A nanobody against a Tat pathway signal sequence domain protein

An arginine on a β-strand, with a long arm to pack against and a charged tip for hydrogen bonding, is the most distinctive residue of this binding site. Around it lie hydrophobic side chains and several aspartates. The target is a Tat pathway signal sequence domain protein from Phyllobacteriaceae, possibly a single domain of it.

Target sequence: MVGSLRRLYPASTAALLALTSFSPATALAAQTQAQSAHDISVELNKLEPLGKGCRAYVVVDNATDAAYSVLKLDIVLFRPDGVIDRRIAIDLGPLPANKKDVKTFDLEATPCSQIGSMFVNDVLECKSGEQDVSDCLDRFAVSSRGPATLSK

Starting nanobody: QVQLQESGGGLVQPGGSLRLSCAASGDSFSKLTMGWYRQAPGHQRELVAVKGARGRAAYTESVKGRFTISRDNARKMVYLQMNSLKPEDTAVYYCNAGTPTEGFRIYDWREYWGQGTQVTVSS

Co-folded model of the target and the binder:
Amino acid sequence: MVGSLRRLYPASTAALLALTSFSPATALAAQTQAQSAHDISVELNKLEPLGKGCRAYVVVDNATDAAYSVLKLDIVLFRPDGVIDRRIAIDLGPLPANKKDVKTFDLEATPCSQIGSMFVNDVLECKSGEQDVSDCLDRFAVSSRGPATLSK
Amino acid sequence: QVQLQESGGGLVQPGGSLRLSCAASGDSFSKLTMGWYRQAPGHQRELVAVKGARGRAAYTESVKGRFTISRDNARKMVYLQMNSLKPEDTAVYYCNAGTPTEGFRIYDWREYWGQGTQVTVSS
Repeated sequence: MVGSLRRLYPASTAALLALTSFSPATALAAQTQAQSAHDISVELNKLEPLGKGCRAYVVVDNATDAAYSVLKLDIVLFRPDGVIDRRIAIDLGPLPANKKDVKTFDLEATPCSQIGSMFVNDVLECKSGEQDVSDCLDRFAVSSRGPATLSK
Repeated sequence: QVQLQESGGGLVQPGGSLRLSCAASGDSFSKLTMGWYRQAPGHQRELVAVKGARGRAAYTESVKGRFTISRDNARKMVYLQMNSLKPEDTAVYYCNAGTPTEGFRIYDWREYWGQGTQVTVSS
């Protein structure tokens, strides 16, 4: 039997165990953070000229088991220079459970170029069926794909 | 109809504090989005703080950490606590209330404004 450093090399399998075993904890933490941040997503996807106004395309992804009949938002519109242009209320409902929808909103007399950002100031009404839902401002995340931003 | 009346403005030294009050009258206060705006001479009116009936408070950047909006739905009152006041905070402060009008999917605002209260921060 070769008295051997080779037998000690198989015992170096401890290095294999240490290197390969810690991904689950990292994945678990990432999964937890993603779940809490993305239950409902509201994305300002596109602004499209429409006559003298602008059509906003909003993608709403309801990844929850709860359906919402009403999600009415108080929206402040800012011009690109940061001056408040106007306030509007929009209803993103109905939002079926476990479904992605595209909603359109036509902003008359507001050219798309005059929209620098949109700010969700408040949730005016939030319902599942006929029941009021509390804390709805905390139930969705906002984002934008275009130059105009959407924030809350 | 909603009517708004501000009070609590005045002259204060830099670093001082004031508490503005806004008394609302009329129905449906609990459904209104309440806010404070200010206008300095030669400037456009700007949003200072806003608080919805169920929403979070939001503040313009220059007042974050110094100003606090609050509301008392039972008394139909809105307050603006202003701490660490600076000369740049000198303005007329306006209480604002808003609610959507009738509409379909998009709703315009019906807004109500108070008459304003002067805040002056100077030595």

All structures and binding effects described here come from computation rather than measurement. Numbering is sequential along each chain and follows no antibody scheme.

At the start, the binder's CDR3 loop pairs its backbone with target A89 and D91 and also contacts the arginine, target R87. CDR2 meets target F119, N121 and D122, while the framework rests against target I84. Each mutant is made from, and compared with, the best design so far, called the parent. All edits are to the binder.

(1) A53Q lengthens a CDR2 alanine whose backbone hydrogen-bonds to target D122. Predicted binding is essentially unchanged, and the parent stays. Glutamine keeps the bond, and elsewhere binder W109 gains one to the backbone of target R87. A contact made through the main chain probably has little use for the longer side chain.

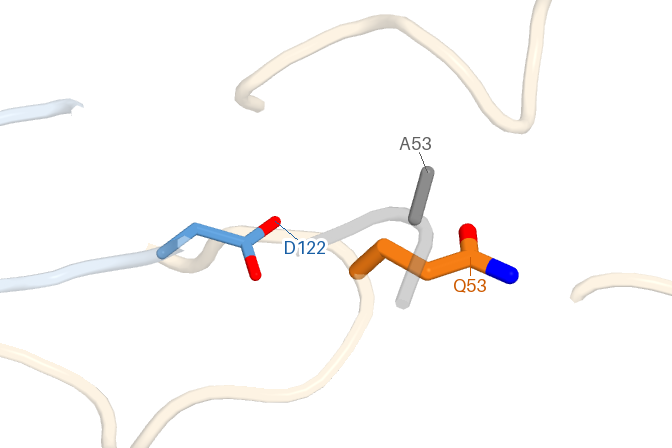
A53Q beside target D122, with the old side chain gray, the new one orange and the target blue. The close-ups each come from a single predicted structure, whose polar contacts are dashed; only those that persist from model to model count as bonds in the text.

(2) I106L, Y107L and E111D alter CDR3 together. In the parent, I106 lies against target F105 and D106, Y107 contacts target K72, A89 and D91, and E111 forms a salt bridge with target R87. The mutant is predicted to boost binding and becomes the parent. Binder L106 now meets target I88 and L107. The binder's own L107 retains target K72 and A89, including the backbone bond to A89, while D111 only grazes target R87. A more hydrophobic seat for residue 106 may outweigh the lost salt bridge, but the three effects cannot be separated.

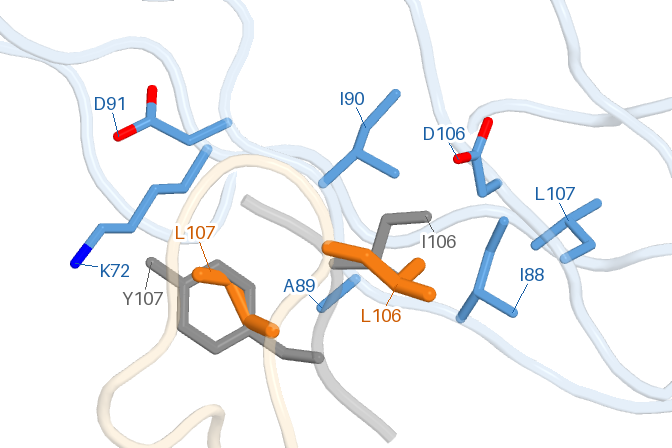
I106L and Y107L among target K72, I88, A89, D91, D106 and L107.

(3) G52D puts a carboxylate on a CDR2 glycine that lightly contacts target N121 and D122. The result is a large predicted loss, and the edit is dropped. The mutant cannot be placed reliably on the target. Crowding is a plausible cause, perhaps worsened by repulsion from target D74 and D122.

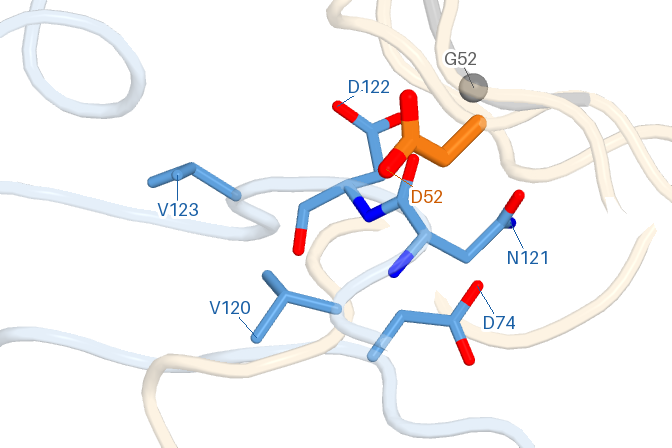
G52D laid onto the parent's pose, near target D74, N121 and D122.

(4) G98Q and W109K change two CDR3 residues. G98 just reaches target R87, and W109 spreads across target D74, R87, I88, A89 and L124. Together they are predicted to diminish binding sharply, so the parent stands. No dependable binding mode emerges. Lysine probably cannot replace the broad indole ring, and glutamine may crowd the target arginine, but either edit could be responsible.

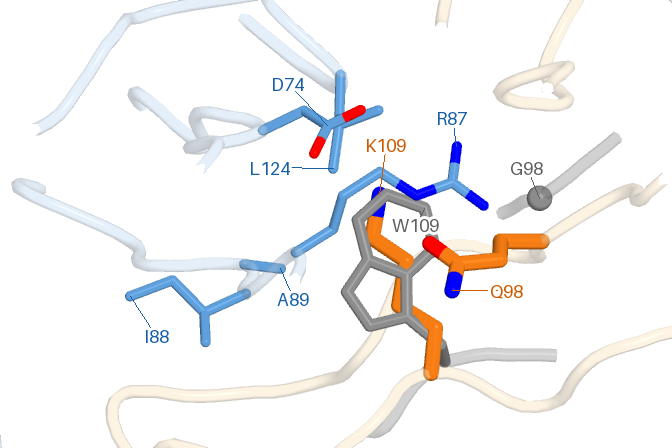
W109K and G98Q with target D74, R87, I88, A89 and L124.

(5) D111F exchanges the CDR3 aspartate at the edge of target R87 for an aromatic ring. There is no clear predicted gain or loss, and aspartate is retained. Phenylalanine is equally marginal against the arginine. Elsewhere, binder V50 settles against target R87, and binder R105 against the like-charged target K103. The charge at position 111 appears to be dispensable in this parent.

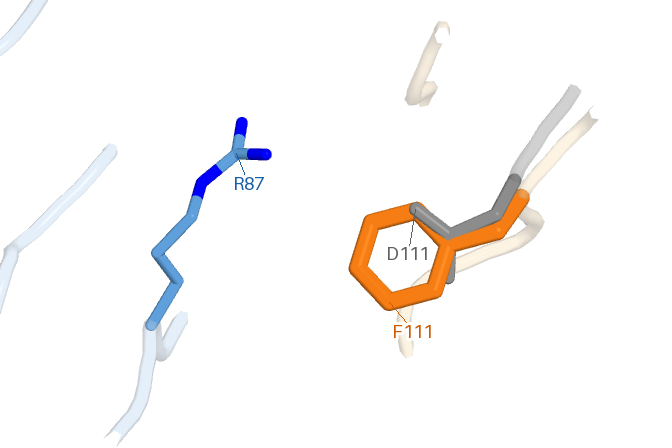
D111F next to target R87.

(6) R54K replaces a CDR2 arginine that forms a salt bridge with target D138. Predicted binding holds level, leaving the parent in place. The lysine pairs with target D135 instead, so one flexible cation seems to serve about as well as another near these acids.

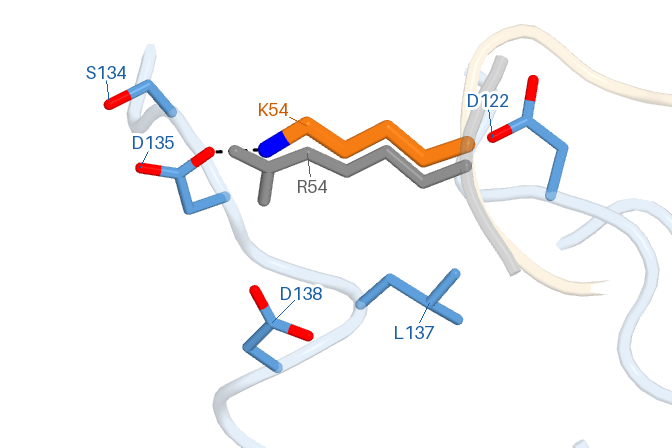
R54K with target D122, S134, D135, L137 and D138.

(7) W109R edits only the tryptophan that covers target D74, R87, I88, A89 and L124. A large predicted loss follows, and tryptophan stays. The model finds no convincing arrangement for the complex. Arginine probably gives up hydrophobic packing while bringing a positive charge beside target R87. This suggests that the lysine in mutant 4 could also have been damaging by itself.

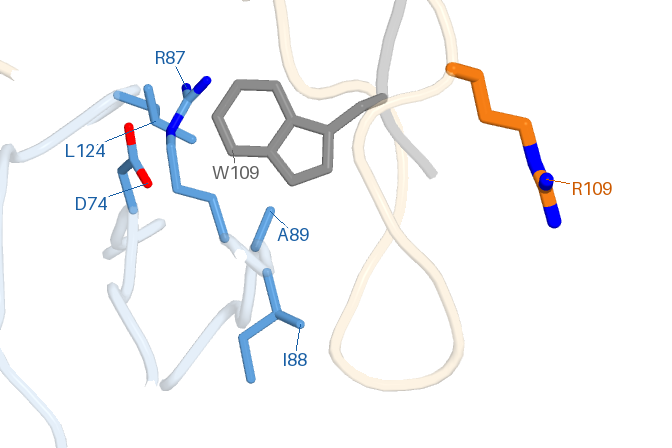
W109R among target D74, R87, I88, A89 and L124.

(8) G52Q and A53Y enlarge adjacent CDR2 residues, the glycine bordering target N121 and D122 and the alanine whose backbone bonds to D122. The pair is predicted to diminish binding greatly and is not carried forward. Its position on the target is too uncertain to assign contacts. Given mutant 3, even a neutral side chain may be too large at 52, although the tyrosine could contribute.

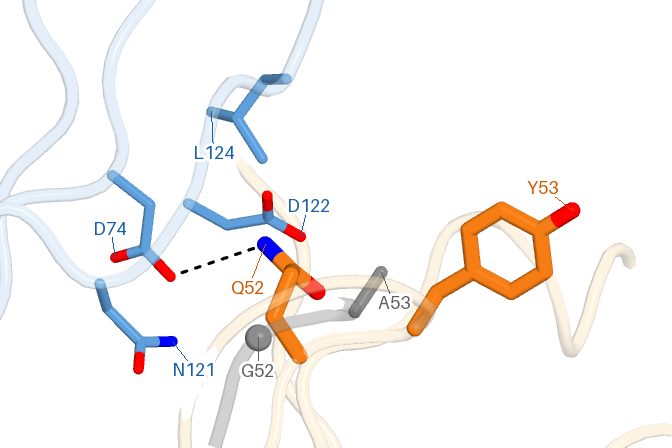
G52Q and A53Y near target D74, N121, D122 and L124.

(9) R54G and R105G remove two arginine side chains. R54 pairs with target D138, while R105, in CDR3, hydrogen-bonds to target T104, leans on target F105 and shares a backbone bond with target D91. This brings a predicted gain, and both glycines pass into the parent. G105 keeps the bond to D91, and the G54 backbone now bonds to target D122. Binder R56 comes to lie against target N121 and L137, as binder V50 leaves N121. Glycine may let the loops settle more closely, though neither edit can be credited alone.

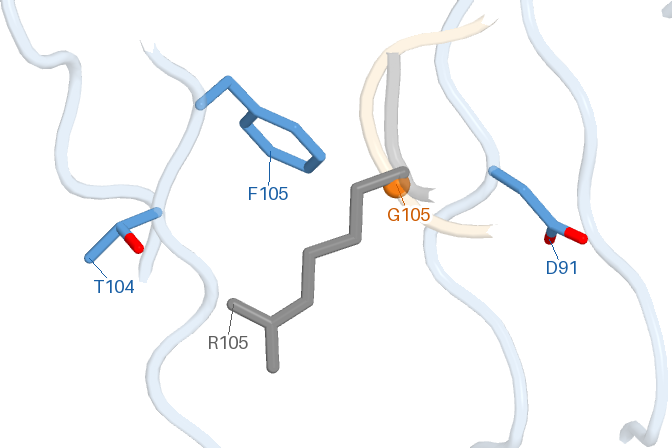
R105G with target D91, T104 and F105.

(10) G98A adds a methyl group to the CDR3 glycine that skims target R87. The edit is predicted to boost binding and is carried forward. Alanine's contact with the arginine is just as slight, so the contacts do not explain the result. It may steady the base of the loop by restricting the backbone, or fill a small gap.

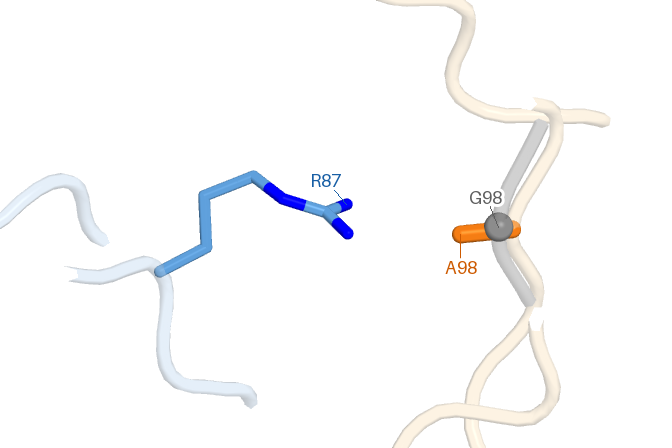
G98A beside target R87.

(11) A53P places proline where the alanine backbone hydrogen-bonds to target D122. The outcome is a predicted loss, and alanine remains. Proline still touches D122, but the hydrogen bond is gone. Its lack of an amide hydrogen is the likely reason, consistent with glutamine keeping the bond and being tolerated.

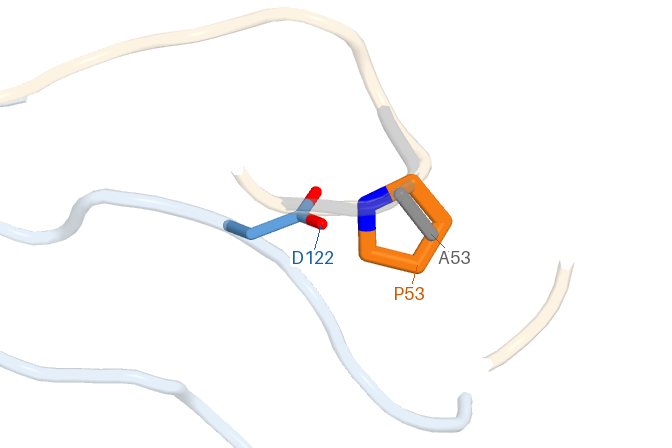
A53P next to target D122.

(12) D108E extends by one methylene a CDR3 aspartate that has no persistent contact with the target. Predicted binding scarcely moves, and the parent is kept. Glutamate finds no steady partner either, which probably explains why the extra length makes no difference.

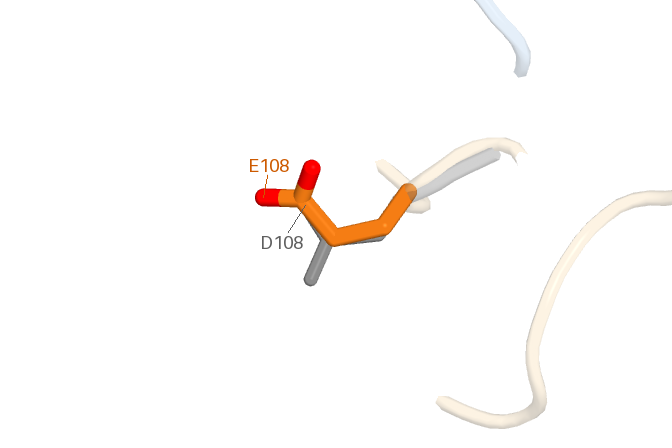
D108E, with no target residue near enough to be drawn.

(13) G54Y, A98W and E102I span both loops. The G54 backbone bonds to target D122, A98 brushes target R87, and E102 forms a salt bridge with target K72. The predicted loss is large, and none of the edits is kept. No trustworthy model of the complex results. Tryptophan may overfill a space that suits alanine, tyrosine may disturb CDR2, and isoleucine cannot form the salt bridge, but their shares are unknown.

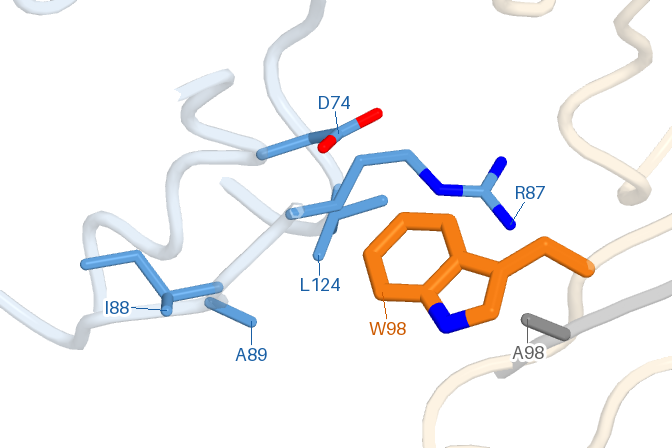
A98W with target D74, R87, I88, A89 and L124.

(14) G52S, R56P and A57L all fall in CDR2. G52 borders target N121 and D122, and A57 lightly meets target F119 and N121. R56 stretches over target F119, N121, L137 and K152, hydrogen-bonding to the K152 backbone. The combination is predicted to diminish binding severely, and the parent stands. The mutant has no well-defined placement. Proline would sacrifice the arginine's extensive contacts, and serine may crowd position 52 as other side chains seem to, but no single cause is isolated.

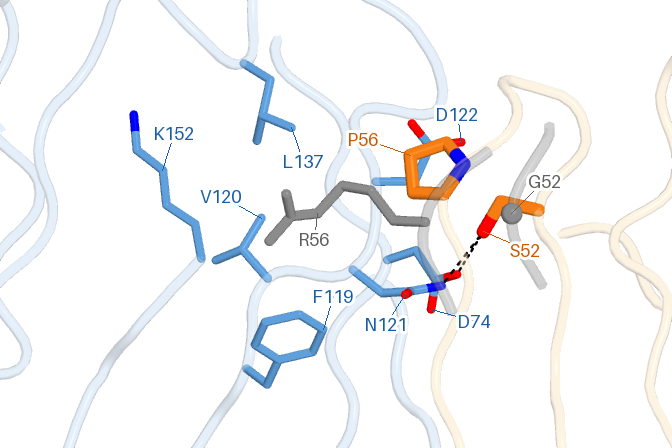
R56P and G52S near target F119, N121, D122, L137 and K152.

(15) L107F returns an aromatic ring to CDR3, where the binder's leucine contacts target K72 and A89 and pairs with the A89 backbone. A predicted loss results, so leucine is retained. Phenylalanine preserves those interactions and adds target I90 and D91, so lost contacts are not the explanation. The rigid ring may fit less comfortably, which would agree with the predicted gain when tyrosine was replaced, among other edits, in mutant 2.

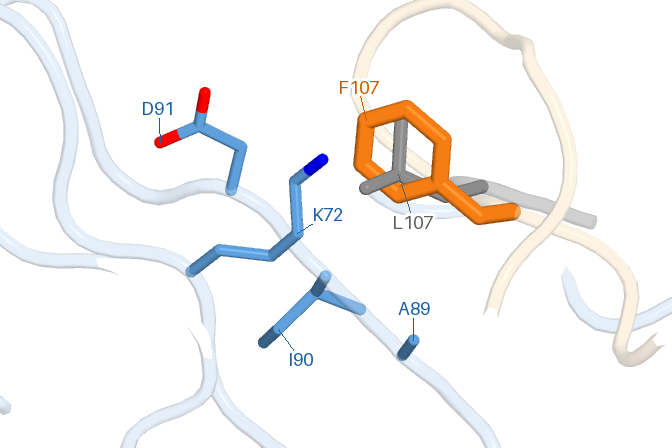
L107F among target K72, A89, I90 and D91.

The best design overall is mutant 10, which carries R54G, G98A, R105G, I106L, Y107L and E111D. It shows a large predicted gain over the start, and its interface is modelled with confidence.

Final nanobody: QVQLQESGGGLVQPGGSLRLSCAASGDSFSKLTMGWYRQAPGHQRELVAVKGAGGRAAYTESVKGRFTISRDNARKMVYLQMNSLKPEDTAVYYCNAATPTEGFGLLDWRDYWGQGTQVTVSS

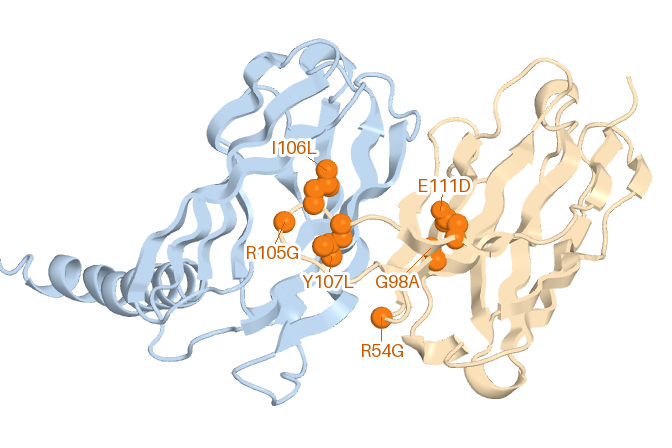
The final complex, with the target pale blue, the binder pale orange and side chains that differ from the start as orange spheres.

The predictions favor a binder that holds this target through backbone hydrogen bonds supported by hydrophobic packing. In CDR3, G105 and L107 pair with target D91 and A89, L106 lies against target I88 and L107, and W109 supplies a broad aromatic face over target D74, R87, I88, A89 and L124. Target R87 is further enclosed by binder Y37, L47, V50 and D111. The last forms a salt bridge in the final model, although its charge seemed optional earlier. In CDR2, the backbones of A53 and G54 bond to target D122, and the long R56 side chain reaches target F119, N121, L137 and K152.

The favored side chains are therefore glycine at 52, a residue with a free backbone NH at 53, alanine at 98, leucine at 107 and tryptophan at 109. Glycines at 54 and 105, leucine at 106 and the retention of R56 and E102 are supported only by combined edits. The predictions argue against adding a side chain at 52, and against proline at 53, phenylalanine at 107, a cation at 109 and, less certainly, bulk at 98.